Target, a DUF4164 family protein from Lichenibacterium (possibly one domain of it): MQPRTADRAARDAESLVAVIDAQRAEQRNAESLLSRLWEARDALRARGSEEARTRLEGLDRDIAAVAARVKQALKLQGELTMQLGQGRSDRGVSAG

Starting design, an 88-residue minibinder: ESKEERILEEFEKLVKEGKEEGNDELVEIIKNLFKEVKAAKKKGSSESEDEVDEEMRVARKALKLLKKKGYSELRIKLLDILEEVLKA

Modelled complex:
């Protein structure tokens, strides 16, 4: 019966690692998209037409949204990594 | 308390950390980005398209360098500033 506390901590650590890995994948995807949106922005600025300027406003909103995705993925990775370290230290204390 | 003041203070701290690590190129890039972002954020005057383009160019270079160096907290702050500039 006593081994279940150690097994639970191991399962919790595996779950945190899996979520961290998923956030790394999201970060890579969002950074790739961000880079392509920046290239599209450069192309629209080079055209200089009134239509391009209108589309630029929408593109800048999209860039901001994708930047927020990268930011969120980085924040969550940091928080979960800290939680992973705390969870392993808390094994001996169990106070919360 | 505006988010801009807090962001500027945190970037100043990170500039000091960069100087202590001897990364003068990173320090100069971040300082220039702050100046351009602060100037562009100052609405009321029509923003210069060239100044915004320069900010985007510097931000891309800084994000690549920060990723290479593993500065995740600074990347988060830079992305936060970028989001604010583009929503303006």
């Amino acid at each position: 019966m006593q081994p279940r506390t150690a097994d639970r901590a191991a399962r919790d650590a595996e779950s945190l690692v899996a979520v961290i890995d998923a956030q790394r994948a999201e970060q890579r995807n969002a950074e790739s998209l961000l880079s392509r949106l920046w290239e599209a922005r450069d192309a629209l600025r080079a055209r200089g037409s009134e239509e391009a300027r209108t589309r630029l406003e929408g593109l800048d909103r999209d860039i901001a949204a994708v930047a927020a995705r990268v930011k969120q993925a980085l924040k969550l990775q940091g928080e979960l990594t800290m939680q992973l370290g705390q969870g392993r230290s808390d094994r001996g204390v169990s106070a919360g | 308390e505006s988010k801009e003041e807090r962001i500027l203070e945190e970037f100043e701290k990170l500039v000091k950390e960069g100087k202590e690590e001897g990364n003068d190129e990173l320090v100069e890039i971040i300082k220039n980005l702050f100046k351009e972002v602060k100037a562009a954020k100052k609405k009321g005057s029509s923003e210069s398209e060239d100044e915004v383009d320069e900010e985007m160019r510097v931000a891309r270079k800084a994000l690549k360098l920060l990723k290479k160096k593993g500065y995740s907290e600074l990347r988060i702050k830079l992305l936060d500033i970028l989001e604010e500039v583009l929503k303006a």

The site is helical, with a nonpolar stretch formed by the target's Trp38, Ile63, Ala64, Ala67, Val70 and Leu74. Around it lie the charges of Glu31, Arg41, Asp42, Arg45, Asp60 and Lys71. The binder meets this surface with helices 3 and 4. All structures and outcomes here are computed rather than measured, so real binding may differ. Each round changes binder residues in the baseline, the best design so far.

## Round 1

With arginine 75 to serine and leucine 86 to phenylalanine, the modelled complex seems more loosely bound. In the baseline, Arg75 pairs with the target's Glu31 and rests on Leu74, while the binder's Leu86 fits against target Asp60, Ile63 and Ala64. The variant cannot be placed reliably, so a lost charge pair and crowding by the ring are only inferences.

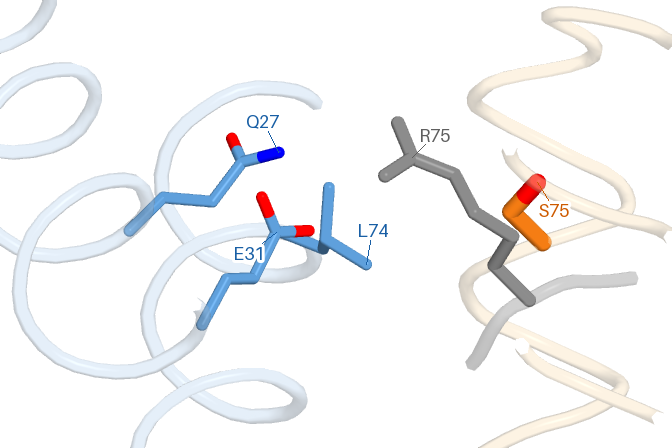
Arginine 75 (gray) to serine (orange), overlaid on the baseline pose, with target Gln27, Glu31 and Leu74 in blue. These views use one predicted model apiece and draw its polar contacts as dashes; the text follows the consensus of the predictions, so the two can differ.

## Round 2

After arginine 75 to glutamate, glutamate 83 to isoleucine and leucine 86 to isoleucine, the binder is predicted to hold on more loosely than the baseline. Its pose is uncertain. Glu75 would face the like charge of target Glu31, and Ile83 cannot keep glutamate's salt bridge to target Lys71. The starting design stays.

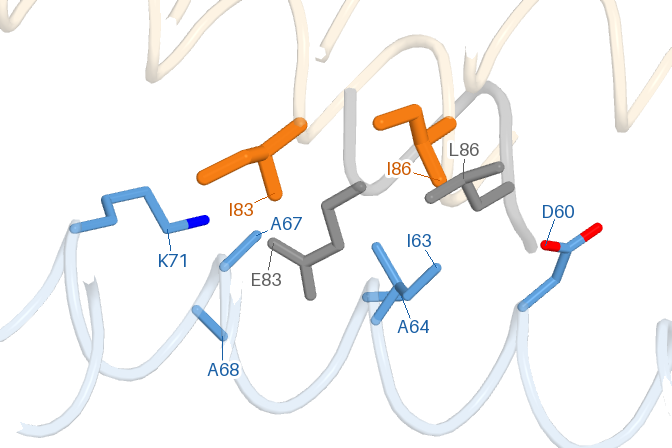
Isoleucines 83 and 86, overlaid on the baseline pose, near target Ile63, Ala64, Ala68 and Lys71.

## Round 3

Between the baseline and a variant with glutamate 49 to glutamine, aspartate 50 to lysine and isoleucine 76 to valine, the better predicted binder is the variant. Gln49 still lies against target Arg45 but gives up a backbone hydrogen bond there and salt bridges to target Arg45 and Arg53. Position 50 only grazes Arg45, as before, and Val76 keeps the packing on target Lys71, Leu74 and Lys75. A new bridge from binder Arg60 to target Glu39 may compensate, though the contacts do not clearly explain the gain. All three changes carry forward.

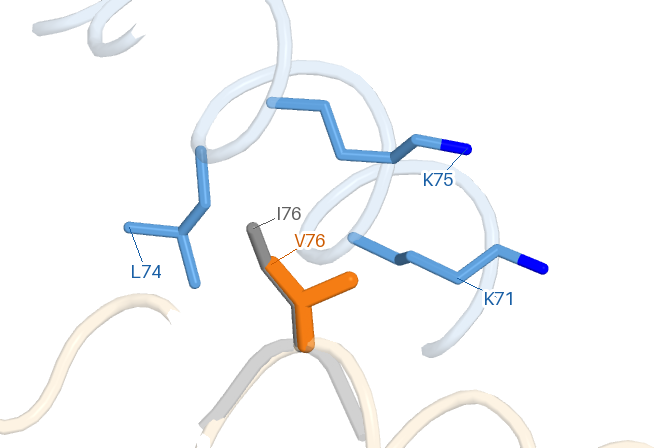
Isoleucine 76 to valine, beside target Lys71, Leu74 and Lys75.

## Round 4

Per the model, binding after aspartate 53 to serine, valine 76 to phenylalanine and leucine 82 to lysine falls far below the baseline. Asp53 normally bridges to the target's Arg41 and Arg45, and Leu82 leans on target Trp38. No dependable pose emerges, but serine lacks the charge, lysine replaces a nonpolar contact, and phenylalanine may be too bulky.

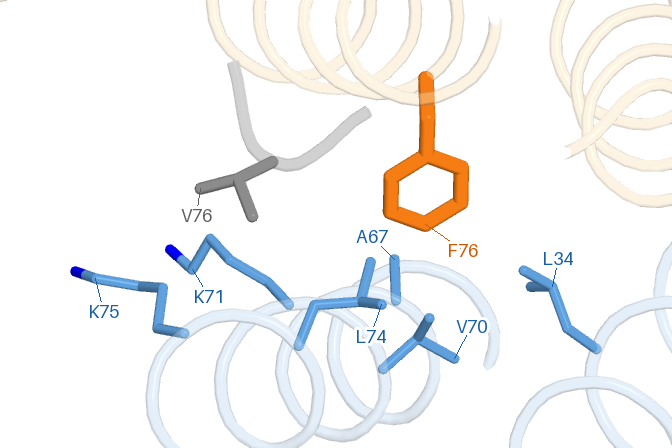
Valine 76 to phenylalanine, overlaid on the baseline pose, near target Val70, Lys71, Leu74 and Lys75.

## Round 5

If aspartate 53 to glutamate, valine 76 to alanine and leucine 82 to glutamine are built in, the target is expected to find the binder a much looser partner. The variant's placement is unresolved. Glutamate keeps the charge, so its extra length or the thinner nonpolar packing at binder positions 76 and 82 may be responsible.

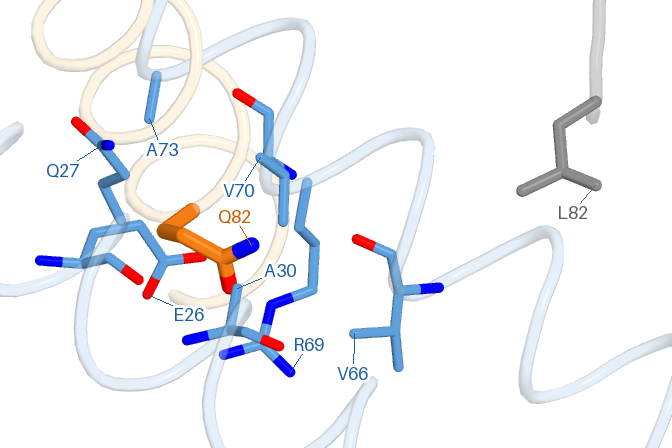
Leucine 82 to glutamine, overlaid on the baseline pose, near target Gln27, Ala30, Val66 and Val70.

## Round 6

With aspartate 53 to asparagine, valine 76 to arginine and leucine 79 to valine, the computed complex seems far more loosely bound, and its geometry is unreliable. Asparagine removes the charge facing the target's arginines, and Arg76 would sit among target lysines. Val79 may fall short of target Ala67, Val70 and Lys71, which leucine reaches.

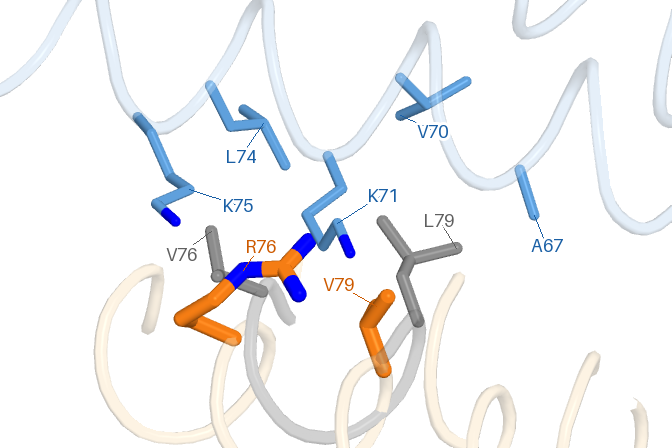
Leucine 79 to valine and valine 76 to arginine, overlaid on the baseline pose, near target Val70, Lys71 and Lys75.

## Round 7

After valine 52 to lysine, the binder is predicted to grip more tightly than the baseline. Valine merely brushes the target's Arg41, whereas the long, positive lysine forms a salt bridge with target Asp60. That pairing probably explains the gain, which comes even as binder Arg60 loses its bridge to target Glu39. Lys52 is kept.

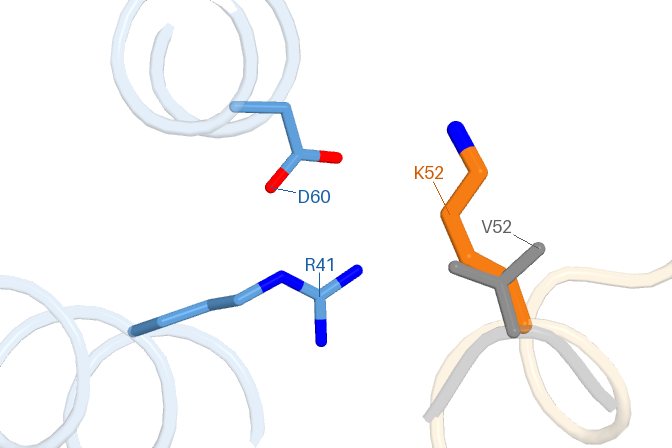
Valine 52 to lysine, with target Arg41 and Asp60.

## Round 8

Between the baseline and a variant with methionine 56 to valine, arginine 75 to glutamate and leucine 86 to isoleucine, the better predicted binder is the baseline, by far. Met56 lies against the target's Trp38, Arg41 and Ile63, and the variant gives no trustworthy contacts to compare. Glu75 and Ile86 recur from round 2, so valine cannot be singled out.

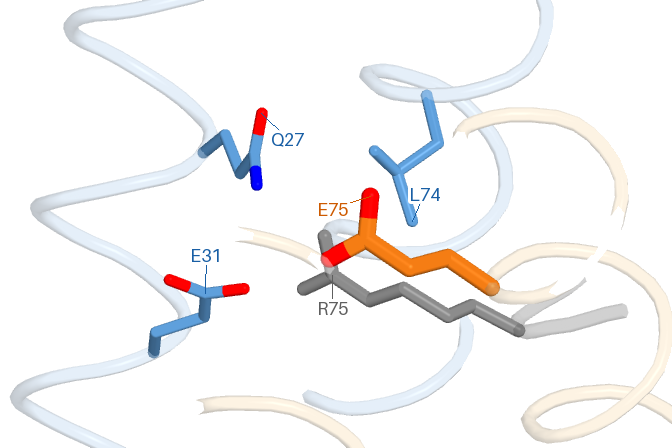
Arginine 75 to glutamate, near target Gln27, Glu31 and Leu74.

## Round 9

Modelled binding after glutamine 49 to aspartate, arginine 60 to methionine and valine 76 to serine drops steeply from the baseline, leaving no settled pose. Gln49 is by now marginal to the interface, but Arg60 lies on target Trp38 and pairs with target Asp42. Methionine cannot make that pair, and a small polar serine probably packs less well than valine.

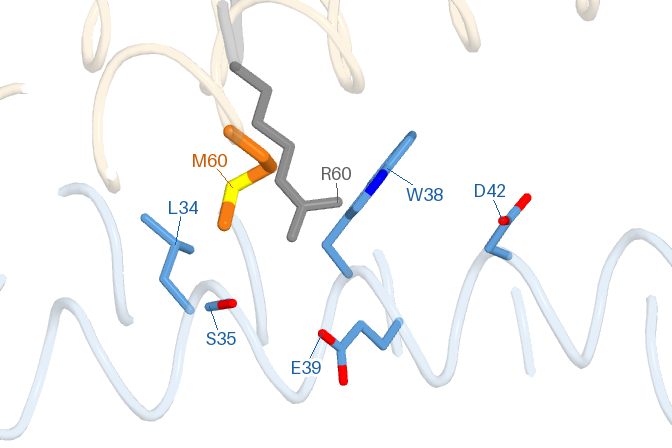
Arginine 60 to methionine, near target Trp38, Glu39 and Asp42.

## Round 10

If aspartate 53 to glutamate, methionine 56 to glutamine and valine 76 to alanine are introduced, the target is expected to find a much looser partner. The new contacts are uncertain. Glu53 and Ala76 again appear together, as in round 5, and glutamine would bring a polar amide against target Trp38 and Ile63.

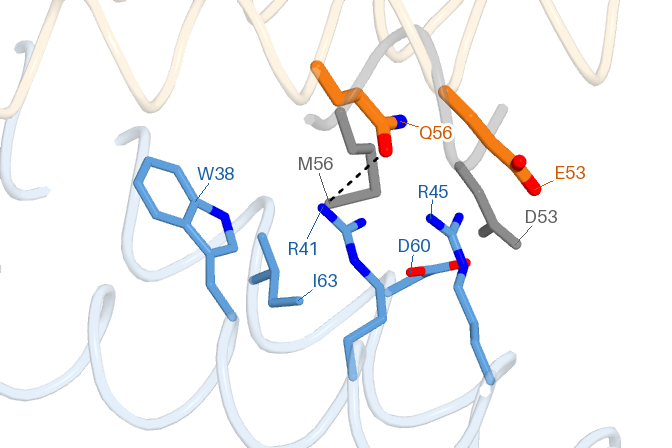
Methionine 56 to glutamine and aspartate 53 to glutamate, near target Trp38, Arg41, Arg45 and Ile63.

## Round 11

With aspartate 80 to serine, glutamate 83 to tryptophan and leucine 86 to methionine, the predicted complex seems much more loosely bound. The acids that pair with the target's Lys71 disappear together, and tryptophan may be too large beside target Ala68. Without a credible pose, neither cause is established.

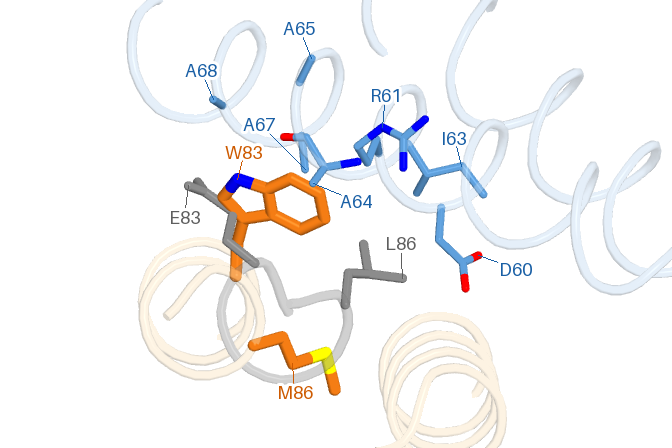
Glutamate 83 to tryptophan and leucine 86 to methionine, overlaid on the baseline pose, near target Ile63, Ala64 and Ala68.

## Round 12

After glutamate 10 to lysine, methionine 56 to valine and lysine 68 to arginine, the modelled binder holds on more tightly than the baseline. Val56 stays against target Trp38 and Arg41 but no longer reaches Ile63. Binder positions 10 and 68 make no lasting target contact before or after, so the contacts leave the gain unexplained. All three changes join the baseline.

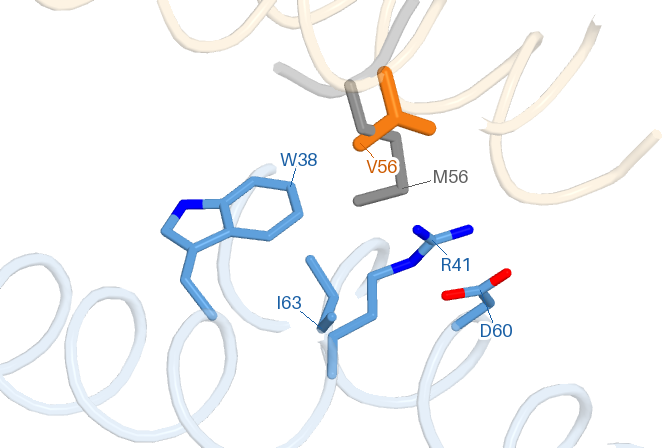
Methionine 56 to valine, with target Trp38, Arg41 and Ile63.

## Round 13

Between the baseline and a variant with lysine 19 to glutamate, phenylalanine 34 to arginine and leucine 86 to isoleucine, the prediction strongly favors the baseline. Of the original residues only Leu86 engages the target, and the variant has no reliable placement. Ile86 is suspect again, though a charge replacing Phe34 in helix 2 could also disturb the binder's fold.

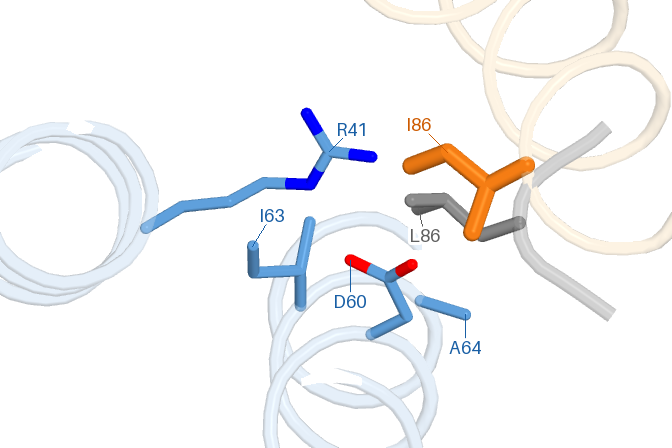
Leucine 86 to isoleucine, near target Asp60, Ile63 and Ala64.

## Round 14

Per the model, binding after serine 48 to lysine and leucine 86 to isoleucine moves sharply downward, and the pose is again doubtful. Ser48 has no stable target contact, which points toward Ile86 without isolating it. Isoleucine branches closer to the backbone than leucine and may fit poorly against target Ile63 and Ala64.

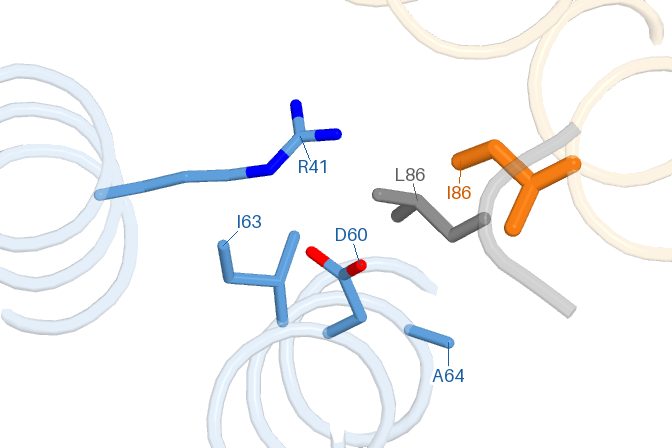
Leucine 86 to isoleucine, with target Arg41, Asp60, Ile63 and Ala64.

## Round 15

If glycine 18 to leucine is engineered in, the target is expected to find the binder a tighter partner. Neither residue makes steady contact with the target from this position in helix 1. Leucine favors a helix more than glycine does, so a firmer fold is a possible reason. Leu18 carries forward.

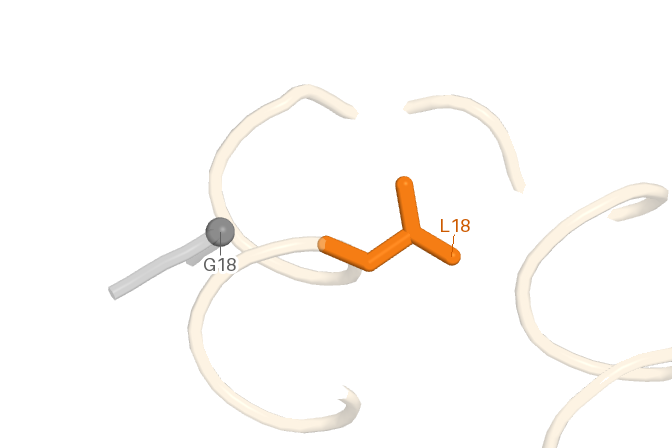
Glycine 18 to leucine, with no target residue close enough to draw.

## Round 16

With lysine 52 to arginine, aspartate 53 to tryptophan and arginine 75 to threonine, the modelled complex seems far more loosely bound. Arg52 and Trp53 fail to engage, giving up the bridges to target Asp60, Arg41 and Arg45. Thr75 still touches target Leu74 but loses the pairing with Glu31. The binder's Val56 also leaves target Trp38, and new packing of binder Lys67 on target Glu31 evidently cannot make up for these losses.

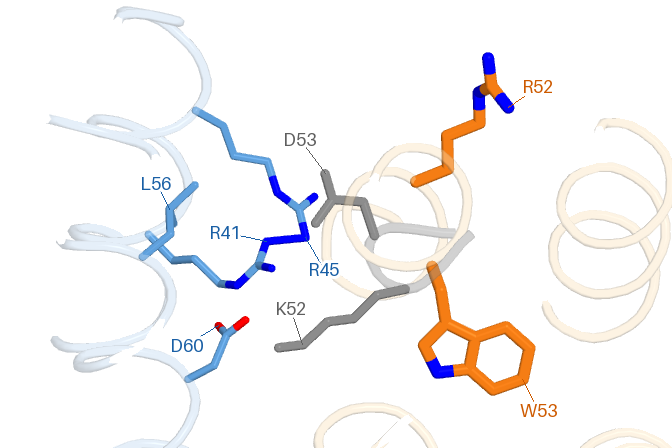
Aspartate 53 to tryptophan and lysine 52 to arginine, near target Arg41, Arg45 and Asp60.

## Round 17

After glutamate 83 to isoleucine and lysine 87 to glycine, the binder is predicted to hold on more tightly than the baseline. Ile83 gives up the packing and salt bridge with target Lys71, keeps Ala68 and adds Ala67, a plausible nonpolar match. Gly87, in a loop, loses lysine's contact with target Ala64. Both changes are kept, and neither can be credited alone. Ile83 also appears in round 2, suggesting that the loss there comes from its companions or the earlier background.

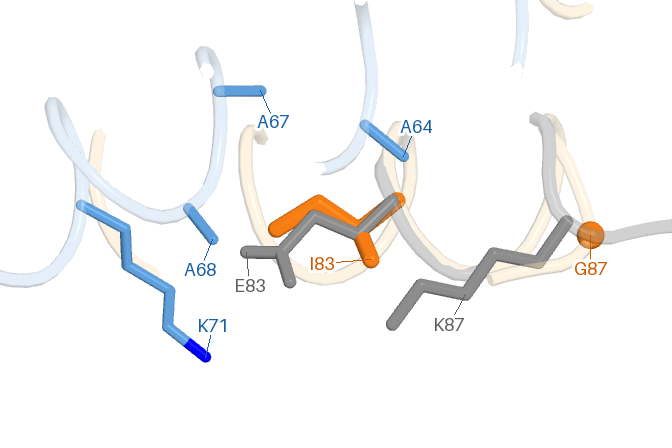
Glutamate 83 to isoleucine and lysine 87 to glycine, with target Ala64, Ala67, Ala68 and Lys71.

## The best design and what the target wants

Round 17 gives the best design, predicted to bind far better than the start, with a confidently modelled interface. It carries Lys10, Leu18, Gln49, Lys50, Lys52, Val56, Arg68, Val76, Ile83 and Gly87.

Its sequence: ESKEERILEKFEKLVKELKEEGNDELVEIIKNLFKEVKAAKKKGSSESQKEKDEEVRVARKALKLLKRKGYSELRVKLLDILIEVLGA

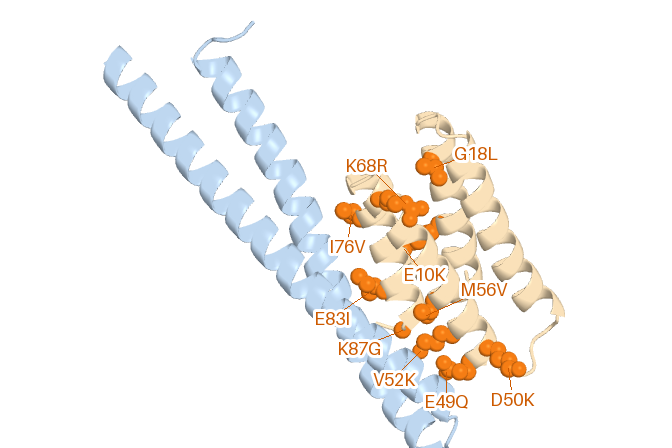
The whole complex, with the target pale blue, the binder pale orange and side chains that differ from the start as orange spheres.

The predictions favor medium-sized aliphatic side chains in the middle of the interface. The binder's Val56 and Leu82 cover target Trp38, while its Val76, Leu79, Ile83 and Leu86 follow the target helix from Lys75 back to Asp60. Around these they favor complementary charges: binder Lys52 for target Asp60, Asp53 for target Arg41 and Arg45, Arg60 for target Asp42, Lys67 and Arg75 for target Glu31, and Asp80 for target Lys71. Of these interface residues, only Lys52 is tested alone.

The cautions come from combined changes and are correspondingly less certain. The predictions disfavor designs that replace the binder's Asp53 or Leu86, even with close relatives, or remove the positive charge at 60 or 75. They also favor keeping 82 nonpolar and avoiding tiny, aromatic or charged side chains at 76.